# Nanobody variants against D-arabinose 5-phosphate isomerase

The site on this gammaproteobacterial D-arabinose 5-phosphate isomerase posed a problem of mixed chemistry. Its helices carried leucine, isoleucine and phenylalanine beside arginine and aspartate, with polar loops nearby, so a binder had to meet oily and charged groups within one footprint.

Target sequence: MPLPSRCWKPAVFTAEDFALSHPGGALGRKLLLRVNDIMHTGDEIPHVGLEATLRDALLEITRKNLGMTAICDDEMNIIGIFTDGDLRRVFDTGIDMRNASIAEVMTRGGIRIRPGTLAVDALNLMQSRHITCVLVADGDRLVGVIHMHDLLRAGVV

Starting nanobody: AVQLQASGGGFVQPGGSLRLSCAASGFTISISRMGWFRQAPGKEREFVSSIFVLVDVINYADSVKGRFTISRDNSKNTVYLQMNSLRAEDTATYYCAKKDLGGGPDDYPYWGQGTQVTVSS

Predicted structure:
Amino acid sequence: MPLPSRCWKPAVFTAEDFALSHPGGALGRKLLLRVNDIMHTGDEIPHVGLEATLRDALLEITRKNLGMTAICDDEMNIIGIFTDGDLRRVFDTGIDMRNASIAEVMTRGGIRIRPGTLAVDALNLMQSRHITCVLVADGDRLVGVIHMHDLLRAGVV
Amino acid sequence: AVQLQASGGGFVQPGGSLRLSCAASGFTISISRMGWFRQAPGKEREFVSSIFVLVDVINYADSVKGRFTISRDNSKNTVYLQMNSLRAEDTATYYCAKKDLGGGPDDYPYWGQGTQVTVSS
């Protein structure tokens, strides 16, 4: 079976066709949104330093309410990530969770995208990787965070 | 499988008290975020209270602050809602819920069956 919906033919993709039928409309604009237009920035970014405890990280996750925190150095370069989903893994290891360091339990690295990434491409990434939150970085430096809920609120989903 | 069993509802006069229990199985509450919600007939389900058990971070809806207290007992894998100074507007079915990873602020995909609370003279 070939691709029967040829809406992704390179030159005449439906996104452009839809924008022409709704010029300046909300749907057309959402297909052109970029991550830096809607991401969390500044004090909204959940992050802790490498010296933090697991407890510190969980409090940051709770305060910023995005289900995750980044771990960064003093220059905001990304070292790792910790999510609510990681709690089960950490619990199963049997470590003393009240006294563990975040460095012992974090996932090094983390999926990241550039601020100029289209919001629809961020959505596709989240769906394909089965994640709900993505780091936004300029090189190694953390500049934002975007959650699936942010995409829904902006009308991308 | 995640299961949540809410109980402790009943009829009570205004100003009375009830204590709800949520017995959990299939997971440990000790590392979980747990919540209480309620729904009156013809109304949207509304948030009542939540607890992140591991760090004991607790939140209440403005409408219940000072009257309701959420608590937990890890050894019984159970969360409680102590409801004092009950009012007619507290009449609702009360639901216990568990939050999932990476969800938005109120994303609770796991729900128990509700327990009815009726406040009337």

All structures and binding outcomes described here came from calculation, and none was measured. Residues are numbered sequentially along each chain, not by an antibody scheme. Each variant was built on the current lead, initially the starting nanobody, and compared with it.

## Thr28Met and Gly102Gln

Binder Thr28 in CDR1 rested on target Phe91, while the backbone of Gly102 in CDR3 hydrogen-bonded to target Thr132. With both replaced, predicted affinity was far lower. No reliable pose emerged, leaving the cause and each mutation's share unknown.

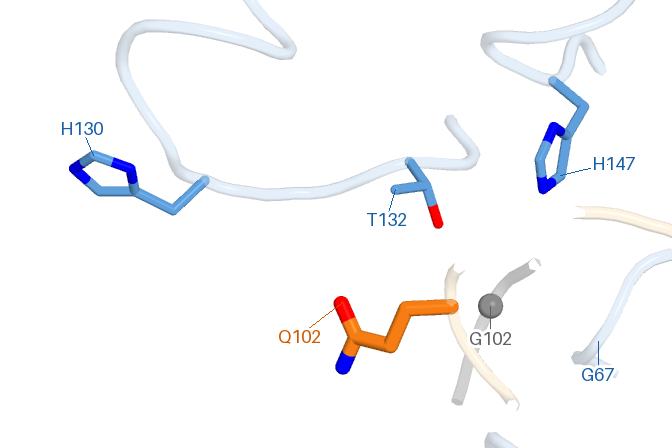
Gly102Gln near target Gly67, His130, Thr132 and His147, with the old residue in gray, the new in orange and the target's in blue. Here and below, any dashes link polar atoms that lie close in one sampled model; the text goes by what most predictions agree on, which may be fewer bonds.

## Val53Tyr and Asp56Lys

In CDR2, Val53 only grazed target Arg98, and binder Asp56 had no consistent partner. The variant was predicted to bind worse and could not be placed with confidence. Reversing a charge near target arginines may have been unfavorable, although the bulkier tyrosine could also have been responsible.

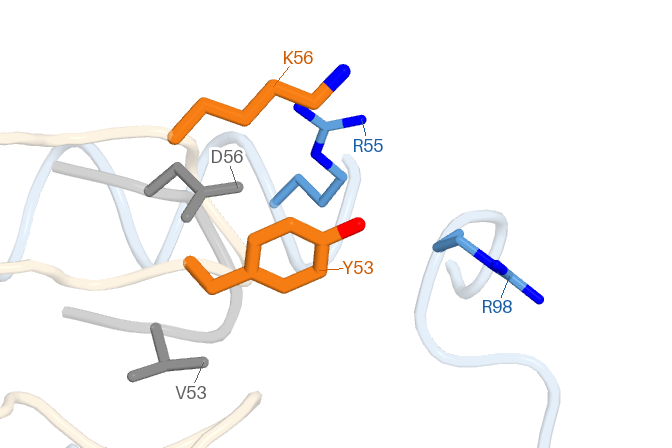
Val53Tyr and Asp56Lys with target Arg55 and Arg98.

## Thr28Trp and Leu54Asp

Binder Thr28 touched target Phe91, and Leu54 in CDR2 lay against target Leu58 with a backbone hydrogen bond to Arg98. The calculation strongly disfavored this pair and gave no dependable pose. Burying a carboxylate against leucine was a plausible cost, but it was not separated from the tryptophan's effect.

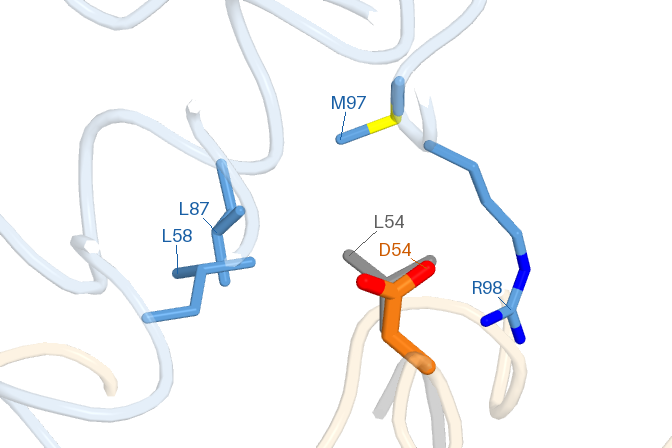
Leu54Asp laid onto the earlier design's pose, with target Leu58, Leu87, Met97 and Arg98.

## Val55Ile

Val55 in CDR2 sat against Arg55, Leu58 and Leu59 on a target helix. Predicted affinity was higher with isoleucine, and this variant became the current lead.

Isoleucine kept the same partners, so its extra carbon probably filled the nonpolar patch more fully. Elsewhere, binder Lys99 gained a hydrogen bond to target Asn65. Target Arg98 lost its bond to the binder's Leu54 backbone, but also no longer lay near the like charge of framework Arg72.

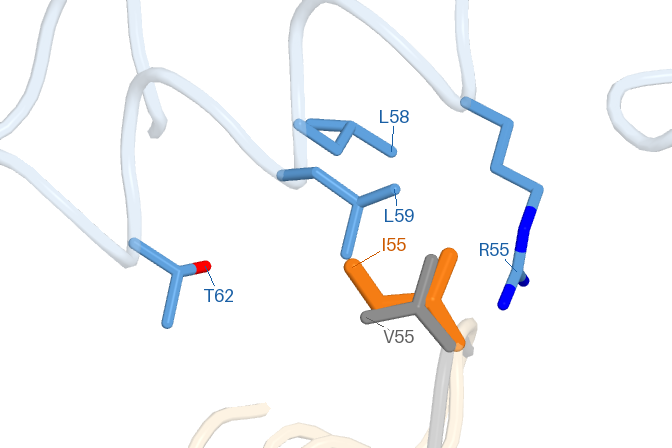
Val55Ile with target Arg55, Leu58, Leu59 and Thr62.

## Arg33Phe and Gly103Ala

Arg33 in CDR1 formed a hydrogen bond to target Thr62 and a salt bridge to Asp84, whereas Gly103 in CDR3 made no lasting contact. The pair was predicted to be beneficial and was carried forward.

Binder Phe33 packed against target Thr62, and the new alanine stayed unengaged. Binder Ser30 and Ile31 gained contact with target Phe91 and Leu87, respectively. Binder Phe52 traded target Leu87 for Thr62, and binder Lys99 lost its hydrogen bond. Broader packing may have outweighed the lost polar bonds, which carry a cost in shedding water, though neither mutation was tested alone.

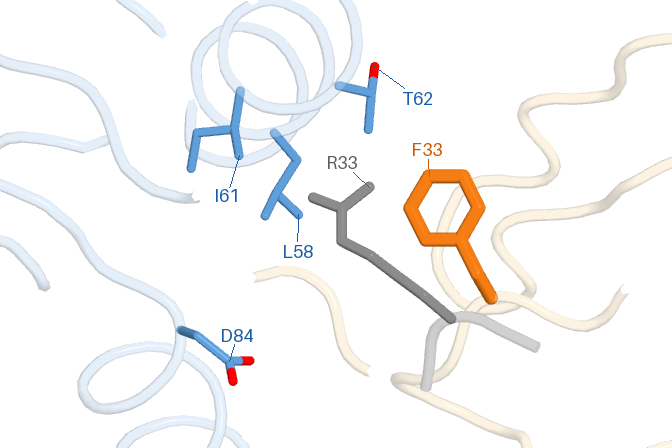
Arg33Phe with target Leu58, Ile61, Thr62 and Asp84.

## Ile55Val and Val57Leu

Binder Ile55 covered target Arg55, Leu58 and Leu59 and made a backbone hydrogen bond to that arginine. Its CDR2 neighbor Val57 brushed target Leu59 and Thr62. This variant was predicted to bind far worse and had no trustworthy pose. Returning to valine presumably gave up the earlier gain, with an unknown contribution from the leucine.

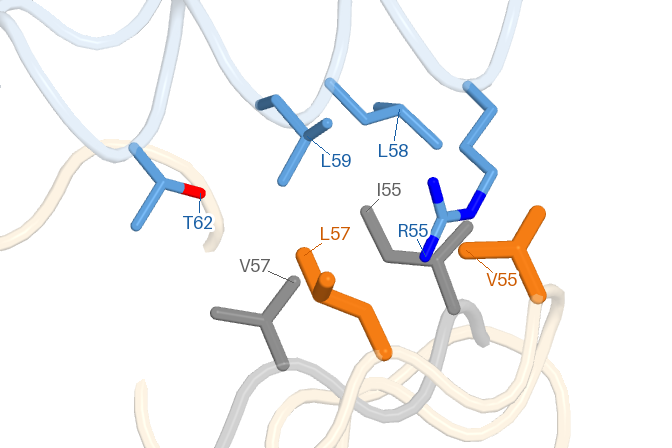
Ile55Val and Val57Leu with target Arg55, Leu58, Leu59 and Thr62.

## Leu54Ile and Ala103Gly

Binder Leu54 now contacted target Leu58 and Met97, while binder Ala103 had no regular partner. The calculation favored the two mutations together, and both entered the current lead.

Binder Ile54 lay against target Met97. In CDR3, the backbones of Leu101, Gly102 and Gly103 gained hydrogen bonds to target Gly67, His147 and His149, respectively, although the leucine left target Ile61. Glycine's flexibility may have let the loop settle, but the gain could equally have come from the isoleucine.

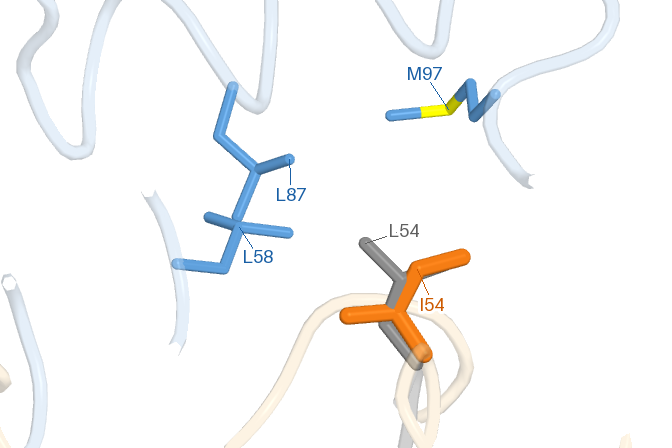
Leu54Ile with target Leu58, Leu87 and Met97.

## Thr28Trp and Ile55Thr

Binder Thr28 still met target Phe91, and binder Ile55 spanned target Arg55, Leu58 and Leu59. The double mutation was predicted to be strongly deleterious.

Tryptophan retained the Phe91 contact. The new threonine kept both target leucines and the backbone bond to target Arg55, but stopped packing on that arginine. A smaller, polar side chain probably suited this patch poorly, though Thr28Trp, also present in an earlier disfavored pair, may have contributed.

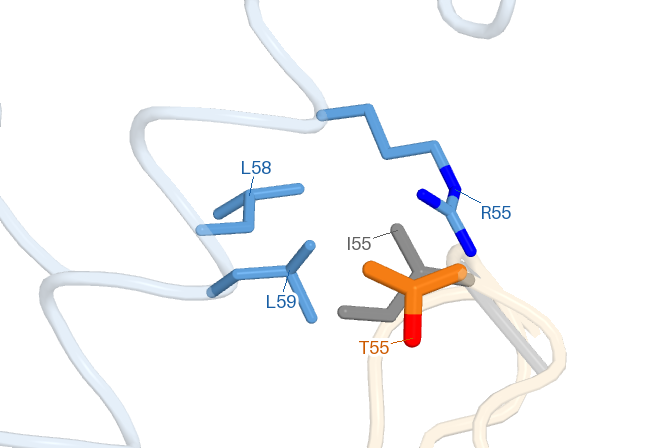
Ile55Thr with target Arg55, Leu58 and Leu59.

## Ser30Trp and Ile31Leu

In CDR1, Ser30 scarcely reached target Phe91, while Ile31 nestled among target Leu87, Arg88 and Phe91. Predicted affinity was lower after these substitutions.

Tryptophan packed against target Phe91 and binder Leu101 gained target Leu87, but binder Leu31 lacked the contact with target Arg88. Isoleucine's branching may have fitted better, or tryptophan may have been too bulky.

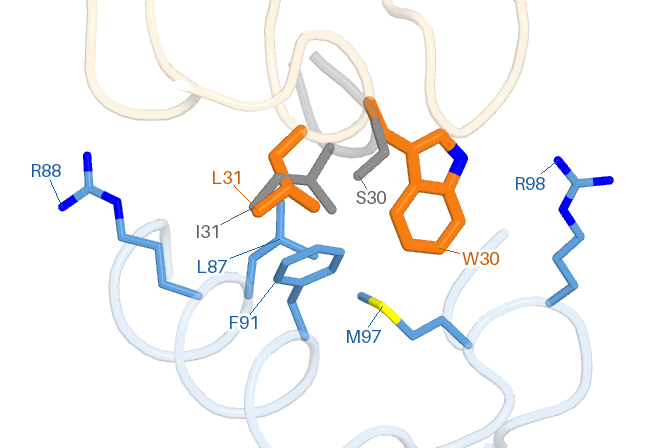
Ser30Trp and Ile31Leu with target Leu87, Arg88, Phe91, Met97 and Arg98.

## Ser30Leu and Gly103Ala

Binder Ser30 lay at the fringe of target Phe91, and the backbone of binder Gly103 bonded to target His149. The variant was predicted to bind better and became the current lead.

Binder Leu30 settled onto target Phe91, and binder Leu101 regained target Ile61. The CDR3 backbone bonds to target Gly67, His147 and His149 disappeared. Added nonpolar burial plausibly compensated for them, although the credit belonged to the pair.

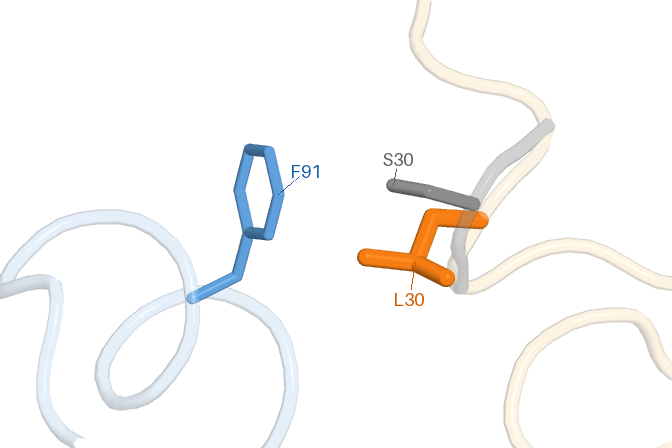
Ser30Leu with target Phe91.

## Leu30Tyr and Ile31Asp

Binder Leu30 and Ile31 shared target Phe91, and the isoleucine also reached target Leu87 and Arg88. Replacing them was heavily disfavored by the calculation.

The pose moved, leaving tyrosine skimming target Phe91 and Arg98 and aspartate packed only on Phe91. Binder Thr28 lost target Phe91, while binder Phe33 and Phe52 left target Thr62 for Leu87 and Met97, respectively. A charge in this hydrophobic cluster may have driven the rearrangement, though the tyrosine could not be excluded.

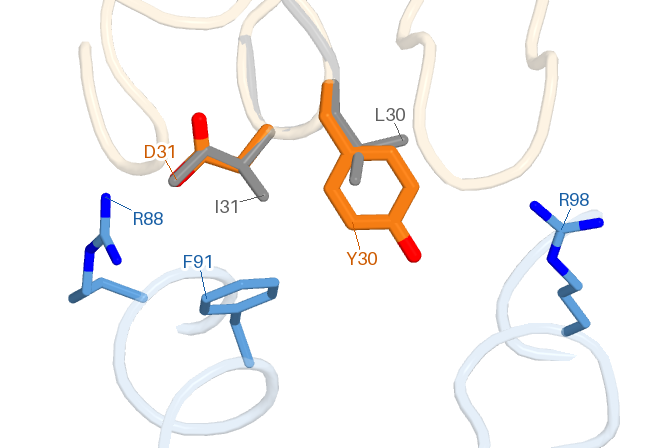
Leu30Tyr and Ile31Asp with target Arg88, Phe91 and Arg98, the old binder laid onto the new pose.

## Ile55Asp

Binder Ile55 lay across target Arg55, Leu58 and Leu59. Aspartate alone made predicted affinity far lower, and no convincing pose remained. Any attraction to the arginine was probably outweighed by lost packing and the cost of placing a charge against the leucines.

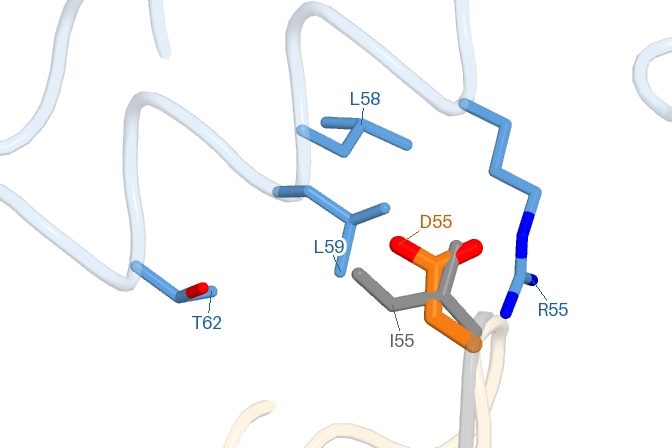
Ile55Asp laid onto the earlier design's pose, with target Arg55, Leu58, Leu59 and Thr62.

## Ile55Val and Leu101Phe

Binder Ile55 occupied the same helical patch, and Leu101 in CDR3 leaned on target Ile61 and Asp84. This combination was predicted to be deleterious.

Valine kept isoleucine's partners, and phenylalanine added target Thr83 to those of leucine, so the contacts did not explain the decline. It did agree with the earlier preference for isoleucine over valine.

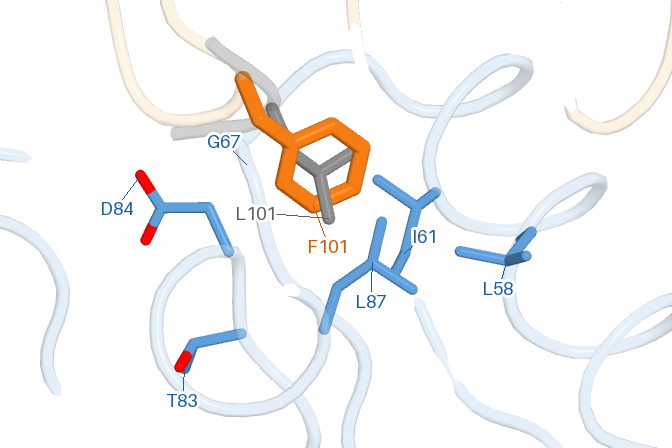
Leu101Phe with target Leu58, Ile61, Gly67, Thr83, Asp84 and Leu87.

## Gly102Gln and Pro105Asn

In CDR3, Gly102 lightly touched target Gly67, Asp84, Thr132 and His147, and binder Pro105 rested on target Asn65. The variant was predicted to bind worse.

In an altered pose, glutamine packed on target Asp84 and made backbone bonds to Thr132 and His147. Asparagine packed against and bonded to target His149, and the binder's Ala103 backbone bonded to both histidines. However, binder Ile54 and Leu101 lost target Leu58 and Ile61, respectively, suggesting that the new polar bonds did not repay the lost hydrophobic packing.

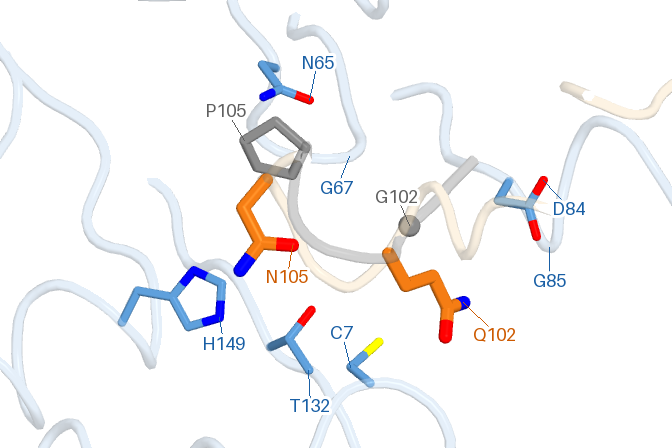
Gly102Gln and Pro105Asn with target Asn65, Gly67, Asp84, Thr132 and His149.

## Leu101Phe and Asp106Gly

Binder Leu101 contacted target Ile61 and Asp84, while Asp106 in CDR3 had no stable partner. Predicted affinity was much lower for this pair.

The ring additionally reached target Leu58, Gly67, Thr83 and Leu87, and the glycine remained unengaged. The contacts offered no clear explanation, though the ring may have crowded the site or the glycine loosened the loop.

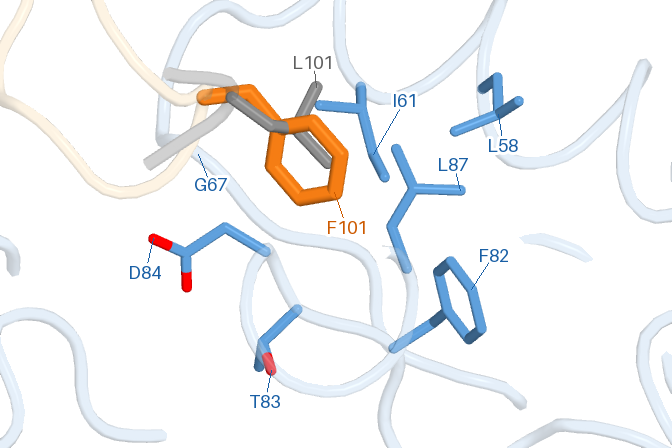
Leu101Phe with target Leu58, Ile61, Gly67, Thr83, Asp84 and Leu87.

## Ile55Phe and Asp100Glu

Binder Ile55 met target Arg55, Leu58 and Leu59. Asp100 in CDR3 formed a salt bridge with target Arg88, close to the like charge of target Asp84. The calculation strongly disfavored the variant.

Phenylalanine missed target Leu59, glutamate held no salt bridge, and the nanobody shifted. Despite new contacts elsewhere, binder Ile31, Phe52 and Ile54 lost target Arg88, Thr62 and Leu58, respectively. Either larger side chain could have displaced the interface.

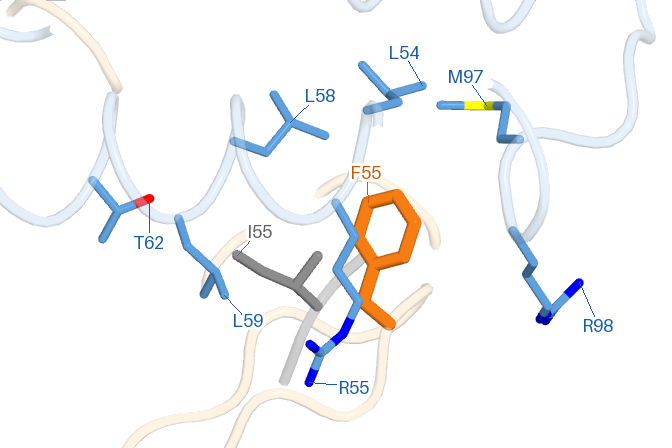
Ile55Phe with target Arg55, Leu58, Leu59, Thr62, Met97 and Arg98.

## Leu101Phe and Tyr108Gln

Binder Leu101 lay on target Ile61 and Asp84, and Tyr108 in CDR3 made no persistent target contact. The variant was predicted to bind much worse.

The pose changed, with the new ring adding target Leu58 and Leu87 and glutamine just reaching target Pro10 and Ala11. Binder Phe52 lost target Leu58 and Thr62. The two phenylalanines may have competed for space, or the tyrosine may have supported the loop.

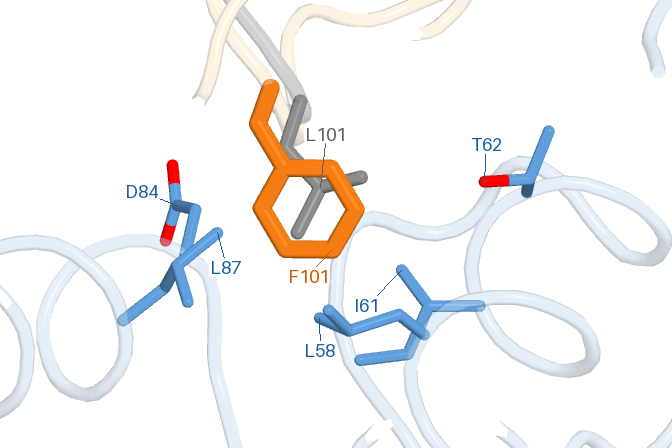
Leu101Phe with target Leu58, Ile61, Thr62, Asp84 and Leu87, the old binder laid onto the new pose.

## The final design and the target's preferences

The best design carried Ser30Leu, Arg33Phe, Leu54Ile, Val55Ile and Gly103Ala. Its predicted affinity was far higher than that of the starting nanobody, and its interface was modelled with confidence.

Final nanobody: AVQLQASGGGFVQPGGSLRLSCAASGFTILISFMGWFRQAPGKEREFVSSIFVIIDVINYADSVKGRFTISRDNSKNTVYLQMNSLRAEDTATYYCAKKDLGAGPDDYPYWGQGTQVTVSS

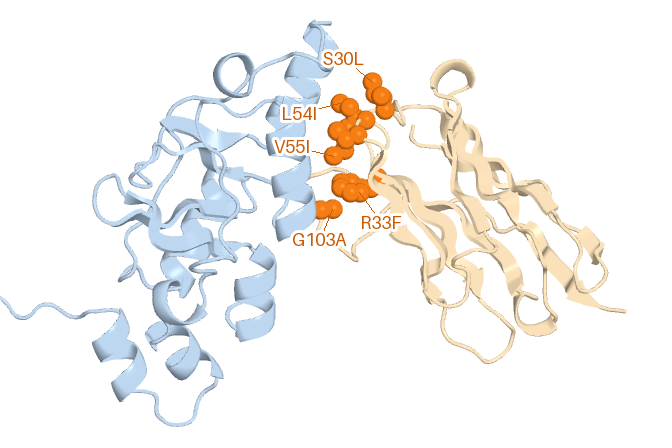
The final complex, with the target in pale blue, the binder in pale orange and side chains that differ from the start as orange spheres.

The predictions favored closely fitted hydrophobic side chains along the target helices. The clearest case was binder position 55, facing target Arg55, Leu58 and Leu59, where single mutations placed isoleucine above valine and far above aspartate. The other preferences rested on paired mutations or modelled contacts. Binder Thr28, Leu30 and Ile31 gathered around target Phe91, the rings of binder Phe33 and Phe52 covered target Thr62, and binder Ile54 bridged target Leu58 and Met97. CDR3 supplied Leu101 against target Ile61 and Asp84, Pro105 against target Asn65, and an Asp100 salt bridge to target Arg88. Both glycine and alanine at binder position 103 appeared in favored variants.

The calculations argued against aspartate at binder position 55 and, less directly, at 31 and 54. Every variant with tryptophan at binder position 28, an aromatic residue at 30, threonine or phenylalanine at 55, phenylalanine at 101 or glutamine at 102 was also disfavored, always alongside another mutation. Overall, the predictions favored preserving the nonpolar fit, and neither extra bulk nor extra hydrogen bonds reliably improved on it.